User: The target is the bacterial signal transduction histidine-protein kinase BarA.

Target sequence: MSDLTSAKPRLLVVEDDYENQKFLQIFLRRKFDLEICDSAETFYEKLNKSKFDIILMDISLRGKKDGLQLTREIRQTGEYKDLPVVGLSAHAFQKDKDNAYNAGVDVFLTKPVQNDVLMNTLVKTLEEKSGIQA

Starting nanobody sequence: QVQLVESGGGLVQPRGSLRLSCAASGFTIRDADVSWYRQAPGKEREMVSTIIDDGSYTNYSDSVKGRFTISRDNAKNTVYLHMNSLKPEDTAVYYCNAESDDLSPWGQGTQVTVSS

Predicted starting complex, target first:
Amino acid sequence: MSDLTSAKPRLLVVEDDYENQKFLQIFLRRKFDLEICDSAETFYEKLNKSKFDIILMDISLRGKKDGLQLTREIRQTGEYKDLPVVGLSAHAFQKDKDNAYNAGVDVFLTKPVQNDVLMNTLVKTLEEKSGIQA
Amino acid sequence: QVQLVESGGGLVQPRGSLRLSCAASGFTIRDADVSWYRQAPGKEREMVSTIIDDGSYTNYSDSVKGRFTISRDNAKNTVYLHMNSLKPEDTAVYYCNAESDDLSPWGQGTQVTVSS
Repeated sequence: MSDLTSAKPRLLVVEDDYENQKFLQIFLRRKFDLEICDSAETFYEKLNKSKFDIILMDISLRGKKDGLQLTREIRQTGEYKDLPVVGLSAHAFQKDKDNAYNAGVDVFLTKPVQNDVLMNTLVKTLEEKSGIQA
Repeated sequence: QVQLVESGGGLVQPRGSLRLSCAASGFTIRDADVSWYRQAPGKEREMVSTIIDDGSYTNYSDSVKGRFTISRDNAKNTVYLHMNSLKPEDTAVYYCNAESDDLSPWGQGTQVTVSS
């Protein structure tokens, strides 16, 4: 017997609304060890300093780069090309879905999303893309 | 069996009050974060309020802040939603959900109707 109890999978949450950040941190804590960032700069700062197993990307990130642009950029970087990304969007039209998948988002969810659906999607995506059990 | 049952809904006049109950059986509510959601006809289900397992954090949607209060009574294995100053736009089916490490049951819902 050699396996110690493993730490929770590492989740990077990209979300610029403070109340949403707090909400996500509280609800996802049961299965994930979370870090939160709110901008393109802090996104890359976190990625450079720590290894993450999955990203929850708010597509509507404010600033110079939105969540789709960040996703496109990491997909062009060999180090992160296979890092699972679950996208959240307030916009549910087929074009929004298509844009997200073309940017490299693995799973697209529309707001409002129920807590259990969000959790189950993150767990399932992590398992399917990386083989990691949460 | 694991179950949540909502109760306390009904027909109420504007500016009236109701107390909804979310009673758990087959597991202890003490270990769960509990959220109330609502769904009006033709609309997506939306979060209303949440209380975490130890009660140290509560959250409310902007539409209900100051009017609704969530509370838990672990001895009765129940979470409450105290609804004051009710408006016609609060009309919906109200659901509770409990989230723990290995369970995420939903109730079947209770109808709240605020007359116009």

All structures and outcomes discussed here are computed predictions, not measurements.

With residues numbered sequentially along each chain, how does the nanobody fare with D101P+S104N in the first round?

Advisor: It scores below the starting design, which remains the current lead. In the binder's CDR3 loop, proline removes the charge of Asp101 and restricts the backbone, while Ser104 becomes a larger amide. Neither design is placed reliably on BarA, so no contact explains the drop.

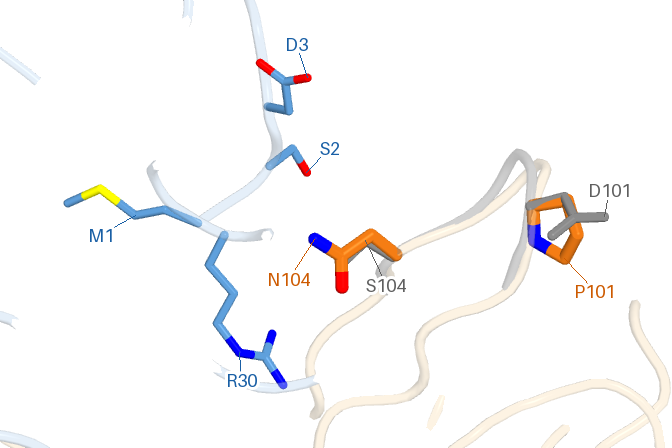
D101P+S104N with target Met1, Ser2, Asp3 and Arg30, the old binder laid onto the new pose; old side chains are gray, new ones orange and target residues blue. The close-ups each come from a single predicted structure, whose polar contacts are dashed; a bond that most other predictions lack is treated as absent in the text.

User: What about A32Q+S104H?

Advisor: This pair underperforms the start in silico. It lengthens Ala32 in CDR1 into a polar glutamine and puts a histidine ring at position 104 in CDR3. The pose is uncertain before and after, and this round cannot separate the two mutations.

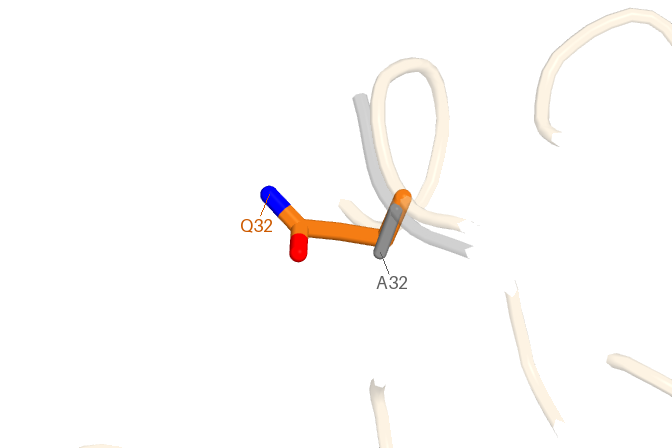
A32Q, with the old binder laid onto the new pose and no target residue near enough to draw.

User: How does Y57D do in CDR2?

Advisor: It scores below the starting design. A broad aromatic side chain gives way to a short acid. Losing that ring may remove useful packing surface, though neither version has a dependable pose to confirm it.

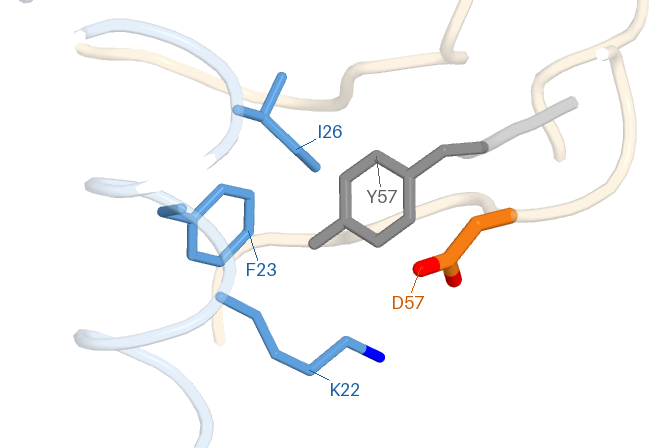
Y57D with target Lys22, Phe23 and Ile26.

User: And the opposite exchange in CDR1, D31Y?

Advisor: That scores about level with the start and is not carried forward. Trading the binder's acidic Asp31 for an aromatic ring leaves its placement on the target unresolved.

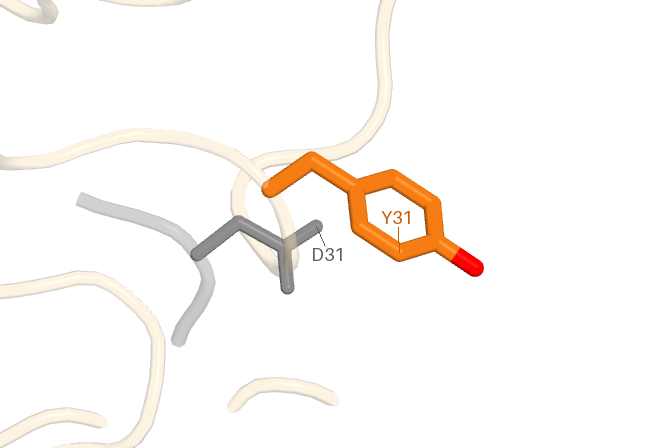
D31Y, with no target residue close enough to show.

User: What does D33E do?

Advisor: In silico, it underperforms the start. The CDR1 side chain keeps its negative charge and grows by one methylene group. With no trustworthy pose for either design, the reason is unclear.

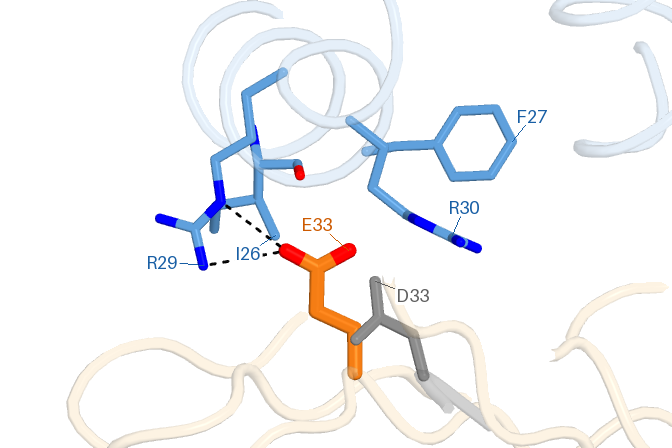
D33E with target Ile26, Phe27, Arg29 and Arg30.

User: How does S35N+S104T compare?

Advisor: The pair scores below the starting design. Both binder positions stay polar, with an amide added in CDR1 and a branching methyl group in CDR3. The binder still finds no well-defined position on BarA.

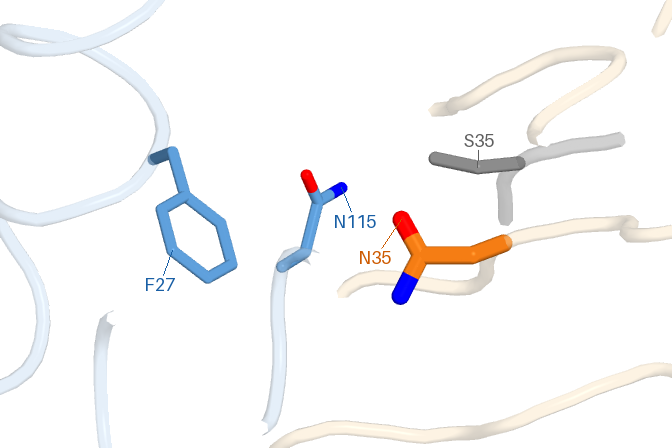
S35N with target Phe27 and Asn115.

User: What happens with A32Q alone?

Advisor: It also underperforms the start in silico. Glutamine at this CDR1 position is therefore unfavorable even without the accompanying histidine, although the poses are too uncertain to say why.

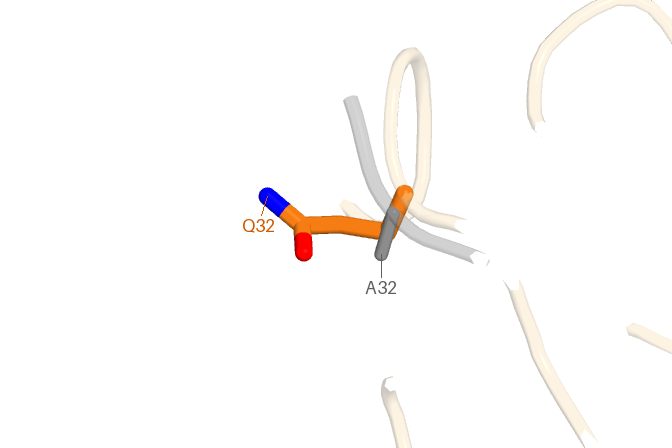
A32Q, with the old binder superimposed on the new pose and no target residue within drawing range.

User: And S100I?

Advisor: The result is a score below the start. Swapping a small polar CDR3 residue for a branched hydrophobic one does not settle the pose, so there are no reliable contacts to compare.

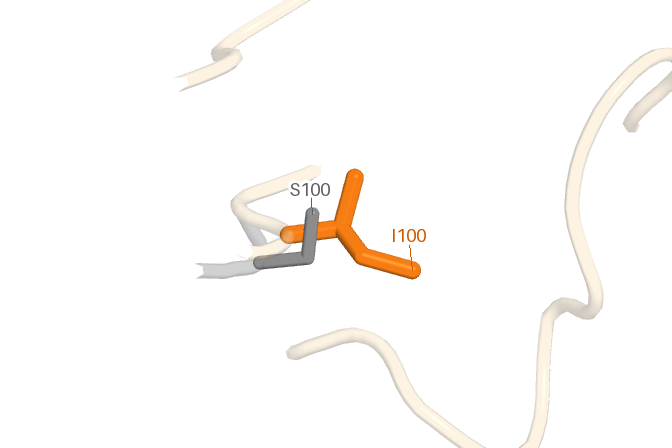
S100I, with the old binder overlaid on the new pose and no target residue near enough to appear.

User: What comes of S100W+S104H?

Advisor: It underperforms in silico, leaving the starting design as the current lead. Two CDR3 serines become bulky rings, yet the extra surface produces no convincing interface. Every mutation of binder Ser104 so far has come with another, so its own effect is unknown.

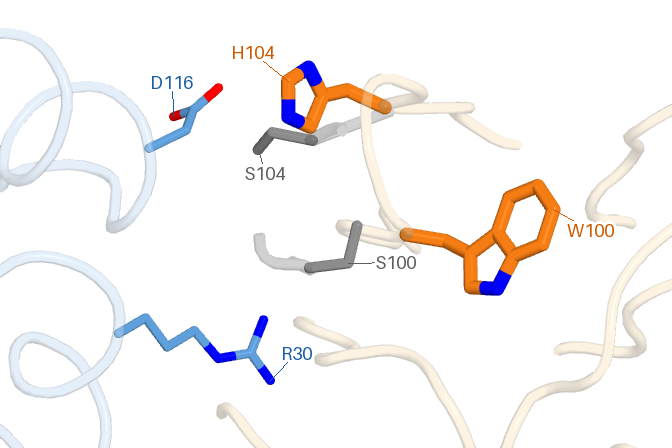
S100W+S104H with target Arg30 and Asp116.

User: How does T50L fare?

Advisor: It scores above the start and becomes the current lead. With Thr50 in CDR2 the binder has no reliable placement; with Leu50 it has one, and the leucine just grazes target Phe23. A nonpolar side chain plausibly suits that aromatic neighbor better than a hydroxyl does, but so faint a contact may not be the whole explanation.

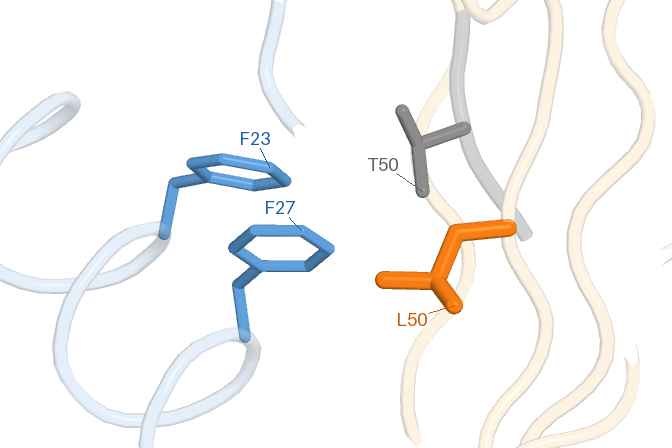
T50L with target Phe23 and Phe27.

User: With Leu50 in place, what does D101R do?

Advisor: It scores below the current lead and is dropped. Binder Asp101 forms a salt bridge with target Arg30, and after the charge reversal the pose becomes uncertain again. The likely reason is that an attraction is replaced by repulsion between arginines.

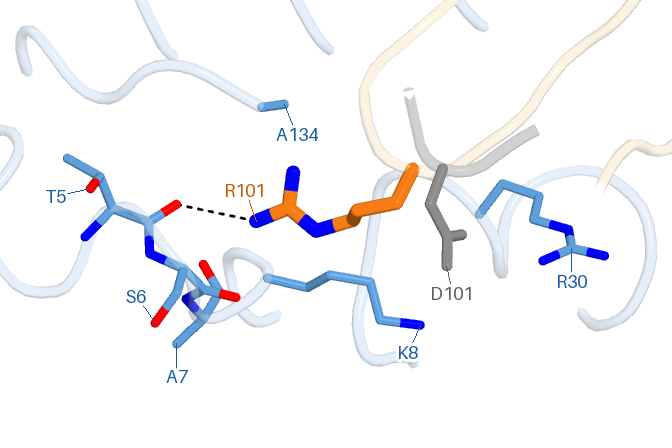
D101R with target Thr5, Ser6, Ala7, Lys8, Arg30 and Ala134.

User: What about N59V in CDR2?

Advisor: This mutation underperforms the current lead in silico. Both asparagine and valine rest against target Phe23, so the local partner is unchanged. Elsewhere, binder Asp33 gains contact with target Arg30, but binder Tyr37 and Met47 lose their packing against target Asp116 and Asn115, respectively. Those losses may outweigh the gain.

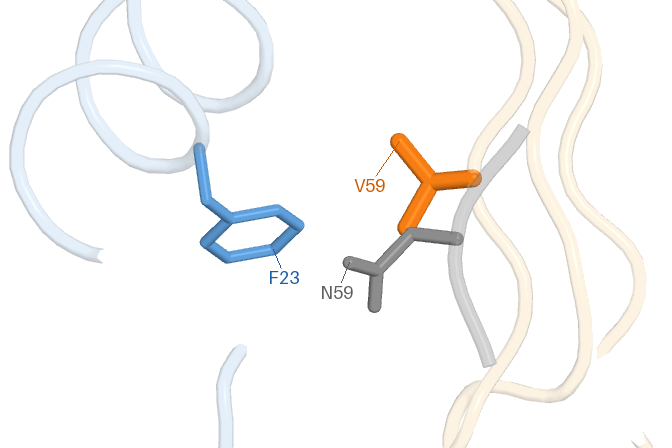
N59V with target Phe23.

User: How does the round with S35D+E99M turn out?

Advisor: It scores far above the current lead and takes its place. In CDR1, Ser35 has no lasting target contact, whereas Asp35 hydrogen-bonds to target Asn115. In CDR3, Glu99 lies against target Arg30, whereas Met99 nestles against target Phe27, Asn115 and Asp116 and makes a backbone hydrogen bond to Arg30.

The pose also shifts. Binder Tyr37 leaves target Asp116 to contact Gln114 and hydrogen-bond to the backbone of Asn115, and binder Leu50 settles against target Phe23. Binder Met47 and Asn59 lose their packing against target Asn115 and Phe23, respectively.

Flexible, nonpolar methionine probably suits a site between an aromatic ring and an acid, while aspartate is a good acceptor for an amide's hydrogen bond. Because the mutations arrive together, neither can take the credit alone.

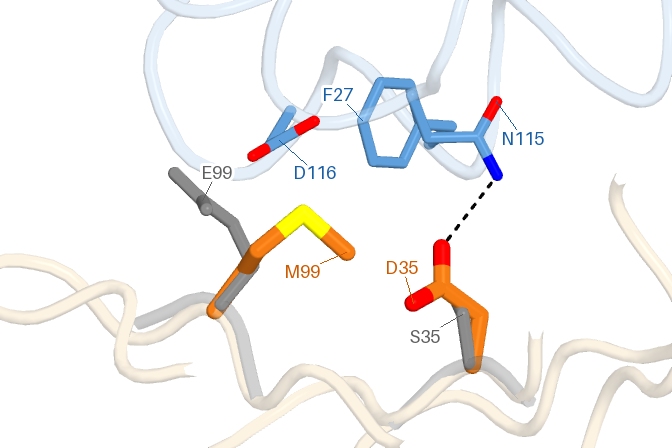
S35D+E99M with target Phe27, Asn115 and Asp116, the old binder laid onto the new pose.

User: From there, what does M99E+S100W do?

Advisor: It underperforms the current lead by a wide margin in silico. Back as glutamate, binder residue 99 gives up the methionine's contacts and only leans on target Arg30. Binder Ser100 brushes that arginine, but Trp100 finds no consistent partner.

As the pose moves, binder Asp35 trades its hydrogen bond to target Asn115 for a salt bridge with Arg30, and binder Asp31 loses its backbone hydrogen bond to that arginine. Binder Tyr37 slides from target Gln114 to Asp116, and binder Met47 meets target Phe27. This fits an important role for Met99, though the tryptophan may share the blame.

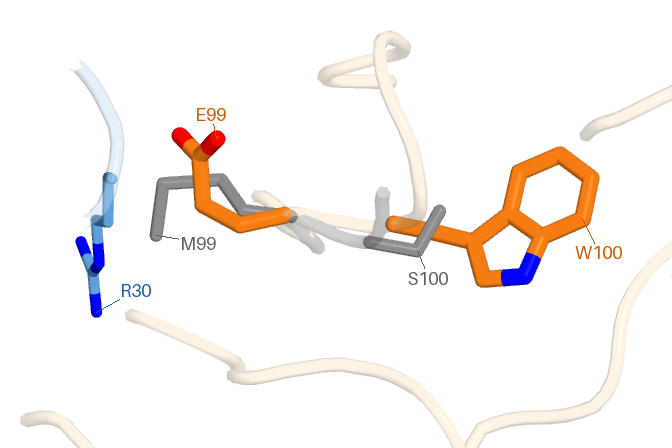
M99E+S100W with target Arg30, the old binder overlaid on the new pose.

User: And Y57F+D101T?

Advisor: That pair scores far below the current lead, which stays. Before the change, binder Tyr57 lies across target Lys22, Phe23 and Ile26, while binder Asp101 makes a salt bridge with target Arg30 and a backbone hydrogen bond to Lys31. Afterward, the binder cannot be placed reliably. Losing the acid is a plausible cause, consistent with D101R, but removing the tyrosine hydroxyl could also matter.

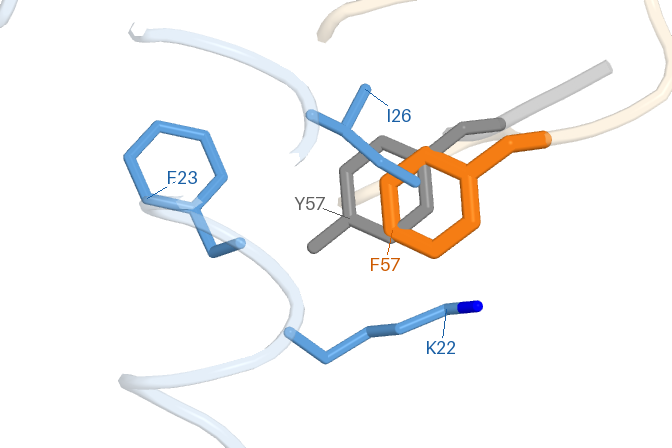
Y57F with target Lys22, Phe23 and Ile26.

User: What does N59K do?

Advisor: It outperforms the current lead in silico and is kept. In this pose binder Asn59 only skims target Phe23, whereas Lys59 packs against it, although binder Leu50 loses its own packing there. Lysine's long hydrocarbon stem may reach the ring while leaving its charge exposed to water. The shorter, branched valine also touches Phe23 yet scores below its parent design, so reach, flexibility or the changed pose may matter more than contact alone.

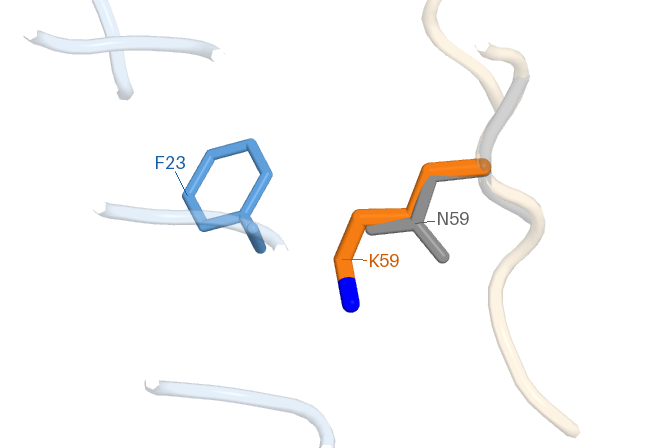
N59K with target Phe23.

User: Which design is best overall?

Advisor: The one carrying S35D+T50L+N59K+E99M, which scores far above the start and has a confidently predicted interface.

Its sequence: QVQLVESGGGLVQPRGSLRLSCAASGFTIRDADVDWYRQAPGKEREMVSLIIDDGSYTKYSDSVKGRFTISRDNAKNTVYLHMNSLKPEDTAVYYCNAMSDDLSPWGQGTQVTVSS

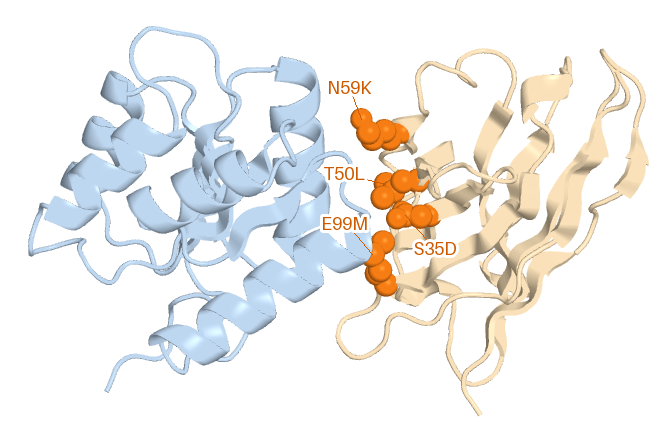
The whole final complex, with the target pale blue, the binder pale orange and side chains that differ from the start as orange spheres.

User: What does this target want from a binder?

Advisor: The predictions favor acidic side chains around target Arg30. Binder Asp33, Asp53 and Asp101 form salt bridges with it, supported by a backbone hydrogen bond from Asp31.

Along the helical surface formed by target Lys22, Phe23, Ile26 and Phe27, they favor aromatic or extended aliphatic groups. Binder Tyr57 spans Lys22, Phe23 and Ile26, while binder Ile52, Lys59 and Met99 meet Ile26, Phe23 and Phe27, respectively. Leucine is preferred to threonine at binder position 50, although its packing does not persist in the best design.

Toward target Gln114, Asn115 and Asp116, they favor hydrogen-bonding partners alongside binder Met99. Binder Asp35 and framework Tyr37 bond to target Asn115, with the tyrosine also resting on Gln114, and framework Trp106 both bonds to and lies against target Asp116.

The predictions argue against a positive charge at binder position 101, aspartate at 57 and valine at 59. Less certainly, because the mutations come in pairs, they disfavor neutralizing Asp101 or returning Met99 to glutamate. No tested design with a larger side chain at binder position 32, 33, 100 or 104 scores above its parent.